# Designing a minibinder against a lipocalin-like protein

The target is a lipocalin-like domain-containing protein from Flavobacteriaceae.

Target sequence: MRYLYSFLALTMLFVTFGCSQSINSGDIKEINGYWEIVKAKLPNEEEKDYTINSSIDFFQIEENGVGFRQKVMPQFNGEYLTNDIQEDLTVEFTNEGTFLHYKTEFAEWKEEIVKINKEQLVVKNENDIMYYYKRPVPFSLK

Starting binder: DKEEIRERLIRLIELIEELREERGPDPVIDFVLNWAYQVLDDIEFQSEASAESALMSIYYWYKQLQ

The predicted pose of the binder on its target:
């Protein structure tokens, strides 16, 4: 009983410090690669669905949380045409959330990562718009 | 403001469309043009900063294509 209470108290202390968990650096590695936007959701719950002409984004973030995002064009052979225009990207880990900080020569903005795993990316922008991404489906041969 | 960004994006789209007419079908021009259409369609959902960055990136592409 005594060591059980001590163990539980210590465990509860760690749990309370971690109860507001944001996405960690291990989770961030799942962002790398290609994402296709499928939906935007406004704060008033209105939704916009994206179809076959959806934007394709490529993310590459190193272990130190620094990298880039760029727009890419899908091709028939399953590859993506790219260019050298990239948005500088830094990951910020805070007690209030995990944020993608974008910077170009024209502007800076951020998005909170709401969800990230191998199959889903959900972000929220500064206007509380939710963007839902999934991995791209194979390009049609039409 | 976003209305100004919208107006500038519409003009930029017209310029890219003129380039496409002059050169004929080109996958890079079509990609940039479709990207511009998507930004215009989504502009009410984006932050002003994100929309301005997209506008200027599309403009930079247009300048390189000339």

Nothing here is measured; every structure and outcome is a computed prediction.

## Binder helix 2 and the following loop

Which better describes the W35->Y variant: a stronger binder than the starting design, or a weaker one?

Prediction: Neither; it binds about equivalently. Tyrosine keeps tryptophan's contact with target K71 and adds target S55, so one aromatic ring seems to serve as well as the other. The starting design remains the current lead.

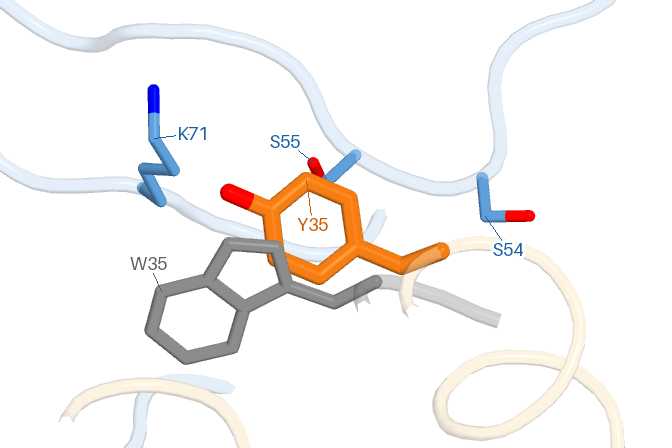
W35->Y, with the old side chain gray, the new one orange, and target S54, S55 and K71 blue. Dashes in these pictures mark polar contacts in a single prediction; the text follows the consensus of the predictions, so the two can differ.

How does the Q46->Y + S47->Y variant stack up against the current lead?

Prediction: Roughly level. Binder Y47 settles against target W109, N125, E126 and N127, which serine only grazes, while Y46 stays peripheral. The extra packing brings no evident benefit, and neither substitution is kept.

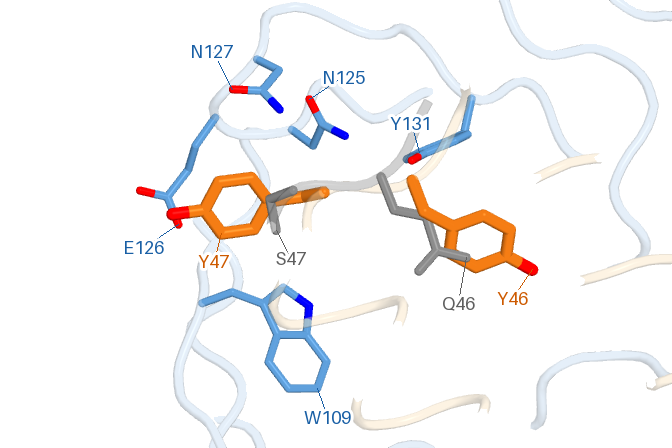
Q46->Y + S47->Y beside target W109, N125, E126, N127 and Y131.

Does the W35->E variant bind less or more avidly than the current lead?

Prediction: Far more avidly. Glutamate gives up the packing against target K71, instead hydrogen-bonding to target S55 and resting on M73. Nearby, binder F31 gains a backbone hydrogen bond with target S54. This polar spot apparently prefers a slimmer hydrogen-bond acceptor to either aromatic ring. The variant becomes the current lead.

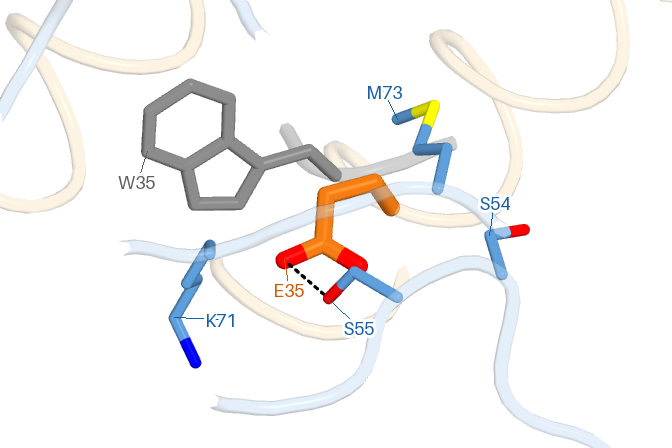
W35->E among target S54, S55, K71 and M73.

## Across binder helices 2 and 3

Assess whether the W61->F variant is likely to gain or lose affinity.

Prediction: Likely to lose affinity. On helix 3, phenylalanine retains tryptophan's target partners M73, L81, T82 and N83 and adds K71, while binder V28 leaves target L81. These contacts do not clearly explain the loss. The current lead is unchanged.

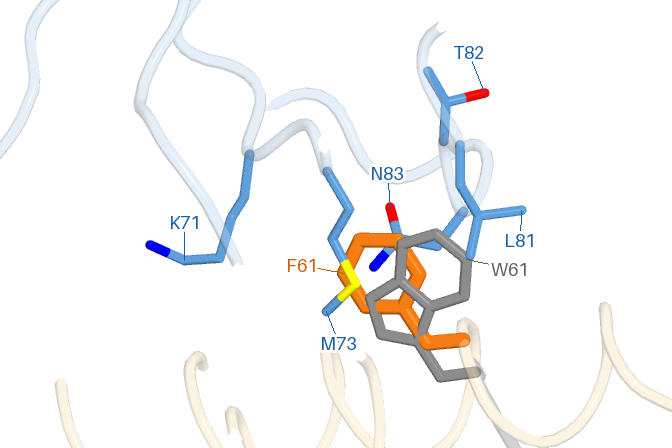
W61->F beside target K71, M73, L81, T82 and N83.

Does binding survive D41->E + S47->Y intact?

Prediction: No, it weakens. The longer acid keeps the salt bridge to target K48, and tyrosine lies against target W109, E126 and N127. However, backbone hydrogen bonds from binder F45 and Q46 to the target's N125 and N127 region disappear. The pair may displace the end of helix 2, and both substitutions are dropped.

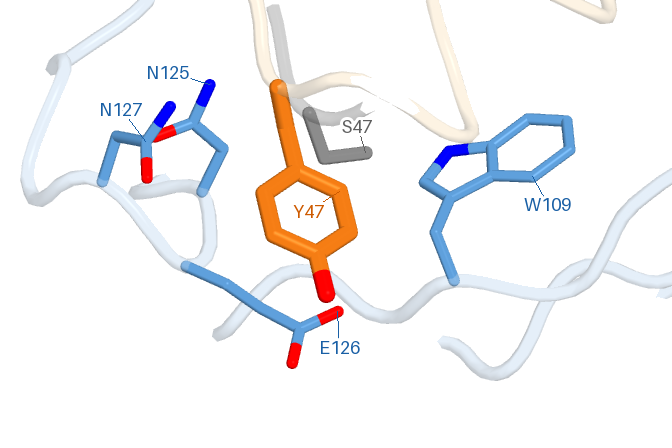
S47->Y near target W109, N125, E126 and N127.

Imagine a binder that differs from the current lead only by F45->I + A49->G + M56->E. How would its affinity compare?

Prediction: Higher affinity. Isoleucine loses target K48 but still covers hydrophobic L42 and I129. Glycine loosens contact with target W109, and binder E52 now meets target A107, perhaps because helix 3 settles differently. Binder E56 keeps methionine's contact with target F106, despite acidic E105 nearby. No substitution can be credited alone; all three enter the current lead.

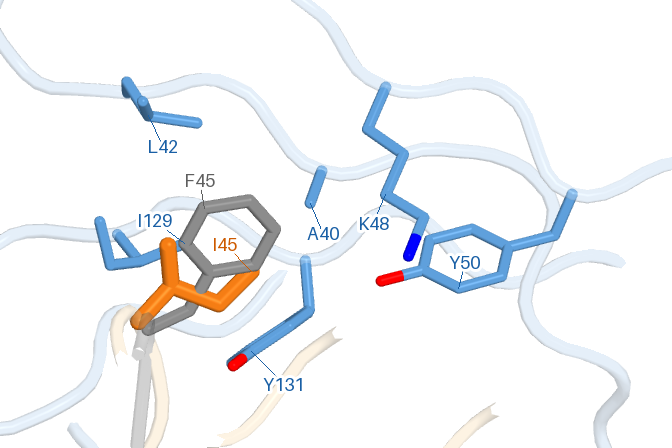
F45->I amid target L42, K48, Y50, I129 and Y131.

Is the F31->Q + W61->F variant a stronger binder than the current lead, or a weaker one?

Prediction: A stronger binder. Glutamine still rests on target M73 and adds hydrogen bonds, impossible for a phenyl ring, to target Q75 and the P74 backbone. Binder F61 again adds target K71. Since W61->F alone hurts an earlier lead, glutamine plausibly supplies the gain, though no variant isolates it. Both are carried forward.

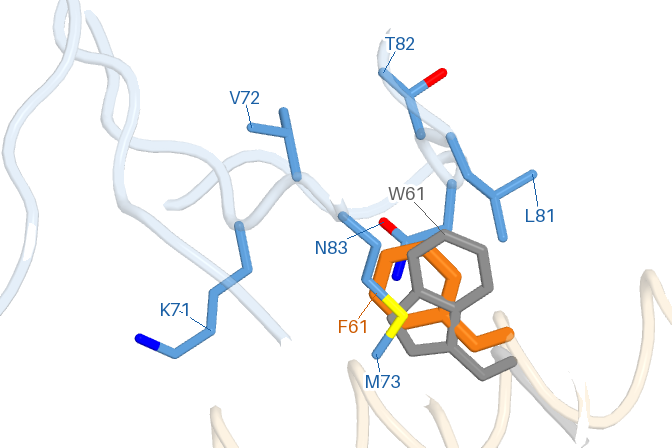
W61->F with target K71, V72, M73, L81, T82 and N83.

How does the Q38->E + Q46->M + S47->D variant compare with the current lead on binding?

Prediction: Roughly level. Binder E38 adds a salt bridge to target K48, and M46 preserves the backbone hydrogen bond with target N127. Binder D47 hydrogen-bonds to the target's E126 backbone but approaches the negative charges of E111 and E126. Attraction and repulsion may cancel, and nothing is kept.

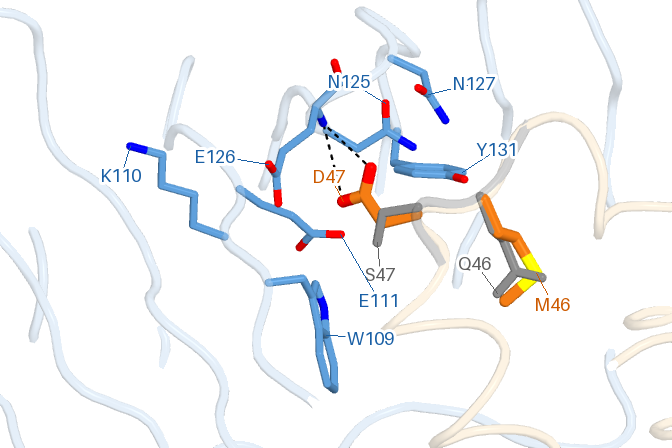
Q46->M + S47->D near target W109, E111, N125, E126 and N127.

## Around target M73, N83 and W109

Would the S47->A + E52->D + F61->L variant bind less or more avidly than the current lead?

Prediction: Far less avidly. Leucine loses the ring's contacts with target K71 and T82, and the shorter D52 scarcely reaches target A107. Alanine, like serine, makes little contact, but binder I45 loses its backbone hydrogen bond with target N127. Thinner packing is a likely cause, and the variant is set aside.

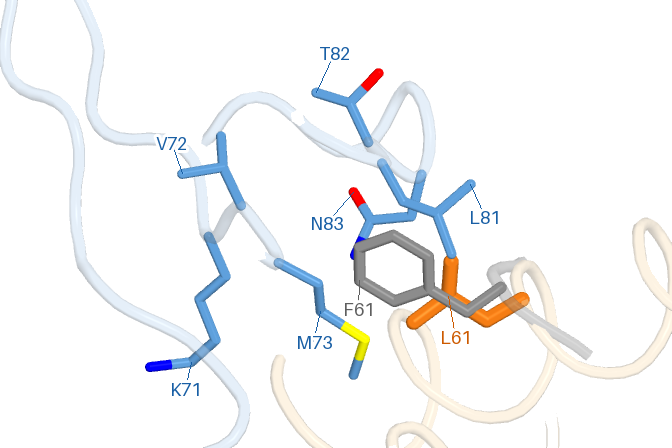
F61->L beside target K71, M73, L81, T82 and N83.

Assess whether the S50->Q + Q64->H variant is likely to gain or lose affinity.

Prediction: Likely neither; affinity probably holds. Binder Q50 stays on target W109 and adds a hydrogen bond to N125, whereas histidine forfeits the bond to the target's T82 backbone and the packing against N83. The trade appears even, so the current lead stands.

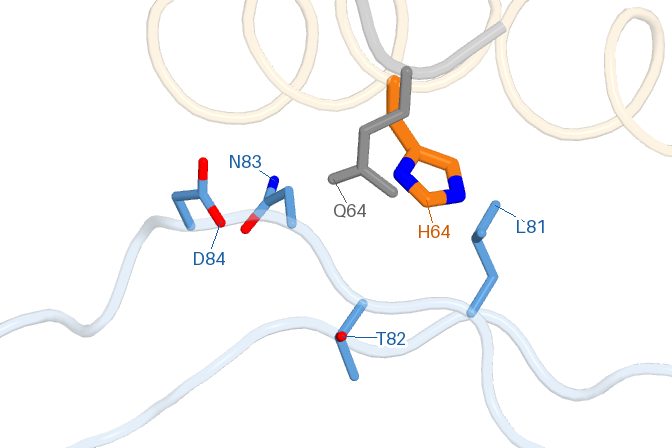
Q64->H near target L81, T82, N83 and D84.

Does binding survive V32->A intact?

Prediction: Yes, essentially intact. Alanine only brushes target M73, where valine sits snugly, and binder E35 swaps its hydrogen bond to target S55 for simple packing. That bond alone therefore may not explain glutamate's earlier advantage. Valine is retained.

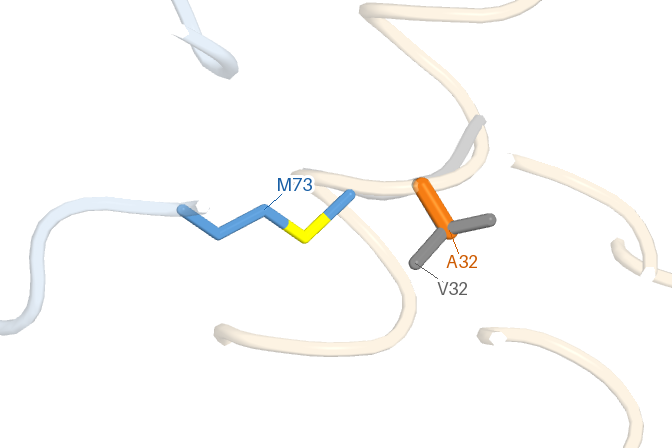
V32->A next to target M73.

Imagine the current lead with only Q31->V + S50->Q + S57->H changed. How would its affinity compare?

Prediction: Lower affinity. Valine cannot form glutamine's hydrogen bonds to target P74 and Q75, and binder Q64 loses its bond to target T82. These losses may outweigh new bonds from binder Q50 to target N125 and binder H57 to target E87. Histidine could also crowd serine's position beside target N83. None is adopted.

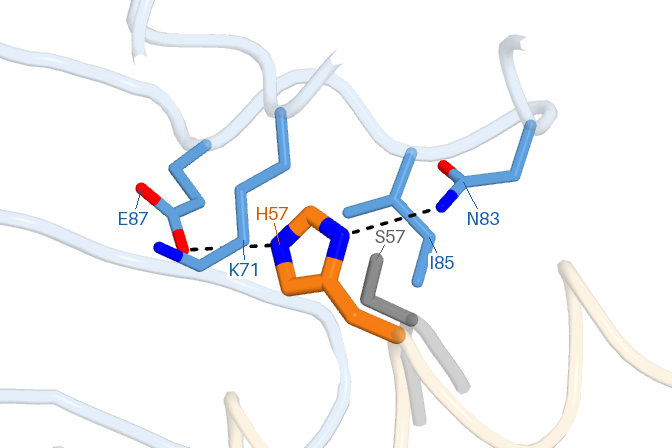
S57->H among target K71, N83, I85 and E87.

Which better describes the V32->W + S50->M variant: stronger than the current lead, or weaker?

Prediction: Weaker. Tryptophan extends beyond target M73 to N83, methionine stays on target W109, and binder E35 gains a salt bridge to target K71. Yet binder S53 and E56 stop packing against target E87 and I85, respectively, suggesting that the added bulk shifts helix 3. Both substitutions are discarded.

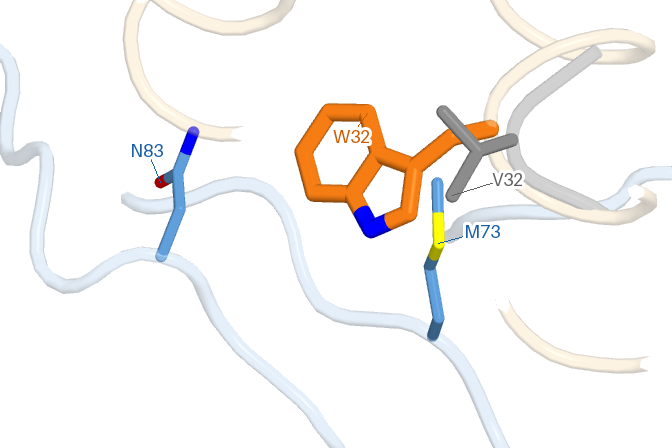
V32->W beside target M73 and N83.

## Around target I85 and F106

How does the S53->E + S57->T + Q64->N variant stack up against the current lead?

Prediction: Roughly level. Glutamate hydrogen-bonds to target T104 but replaces serine's bond to target E87 with a like-charge encounter. Threonine reaches target K71 while losing the side-chain bond to N83, and the shorter asparagine loses the bond to target T82. Gains seem to balance losses, and the current lead stays.

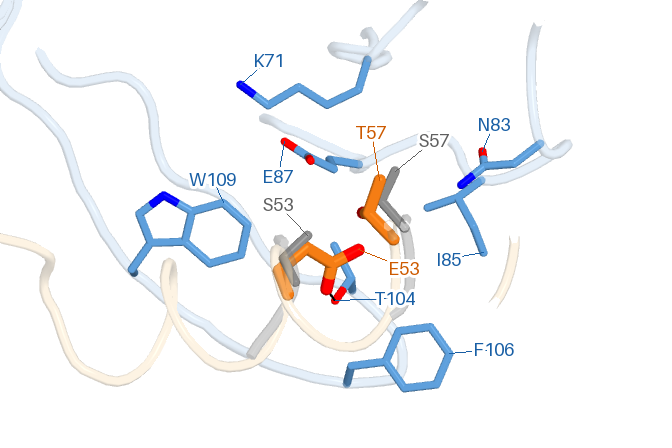
S53->E + S57->T amid target K71, N83, E87, T104 and W109.

Does the I45->F + E56->F + F61->L variant bind less or more avidly than the current lead?

Prediction: Far less avidly. Binder F45 keeps isoleucine's partners, but F56 loses target I85, and L61 again misses target K71 and T82. Binder E52 and S53 also shed packing contacts. Helix 3 probably sits less well, and the variant is rejected.

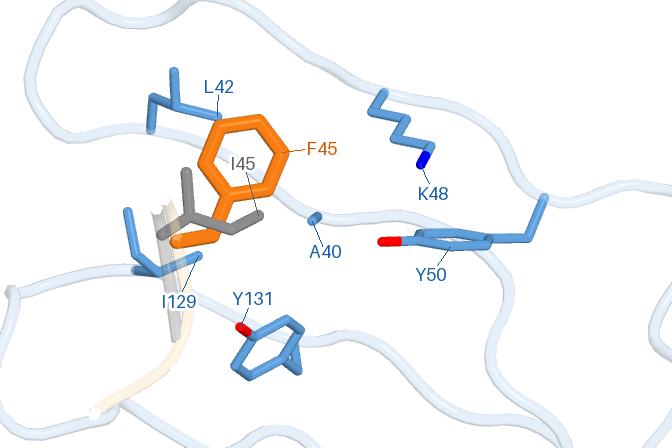
I45->F amid target L42, K48, Y50, I129 and Y131.

Assess whether the E35->Q + E56->M + F61->L variant is likely to gain or lose affinity.

Prediction: Likely to lose affinity. Neutral glutamine hydrogen-bonds to the backbone of target S55, methionine lets go of target I85 and F106, and leucine once more lacks target K71 and T82. Every variant with binder L61 falls behind, which implicates it without isolating it. These substitutions are not kept.

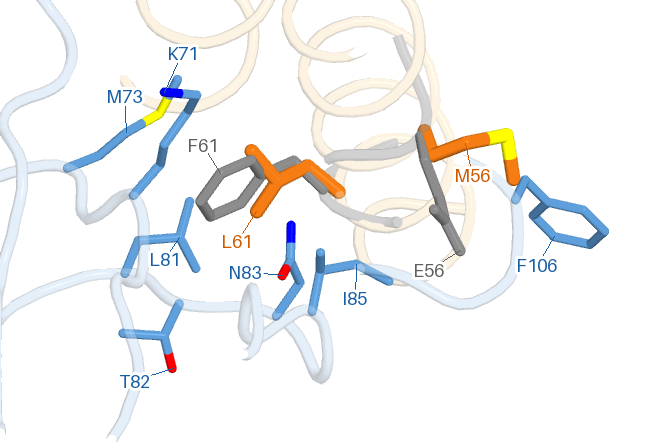
E56->M + F61->L near target K71, M73, T82, N83, I85 and F106.

## The whole interface

The best design overall carries F31->Q + W35->E + F45->I + A49->G + M56->E + W61->F. It is predicted to bind far better than the start, with a confidently modelled interface.

Final binder: DKEEIRERLIRLIELIEELREERGPDPVIDQVLNEAYQVLDDIEIQSEGSAESALESIYYFYKQLQ

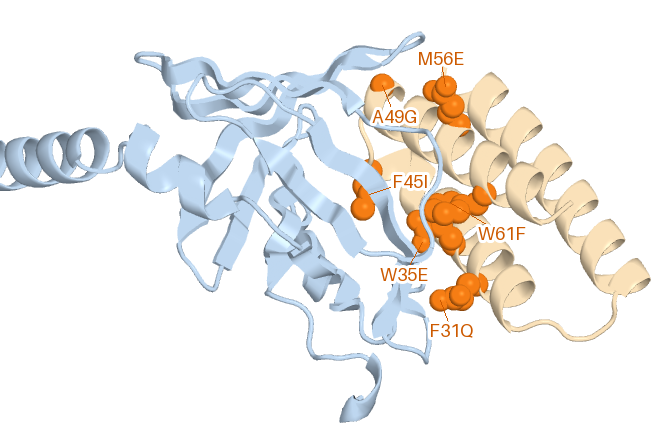
The final complex, with the target pale blue, the binder pale orange and the substituted side chains as orange spheres.

On binder helix 2, the predictions favor glutamate over an aromatic at 35, the only gain traced to a single substitution, and probably a hydrogen-bonding glutamine at 31. The best model also places binder D41 and D42 against positive target K48, and hydrophobic binder I45 on target L42 and I129. Backbone bonds tie binder positions 45 and 46 to the target's N125 and N127 region.

On helix 3, the predictions favor an aromatic at 61, facing target M73 and L81 through N83. More tentatively, they favor glycine at 49, a small polar residue at 57, and glutamates at 52 and 56 that reach target A107, I85 and F106.

They discourage leucine at binder 61, added bulk at 32 and 50 together, and E41 paired with Y47. Variants with larger side chains at binder 47 bring no predicted gain, even though they add contacts.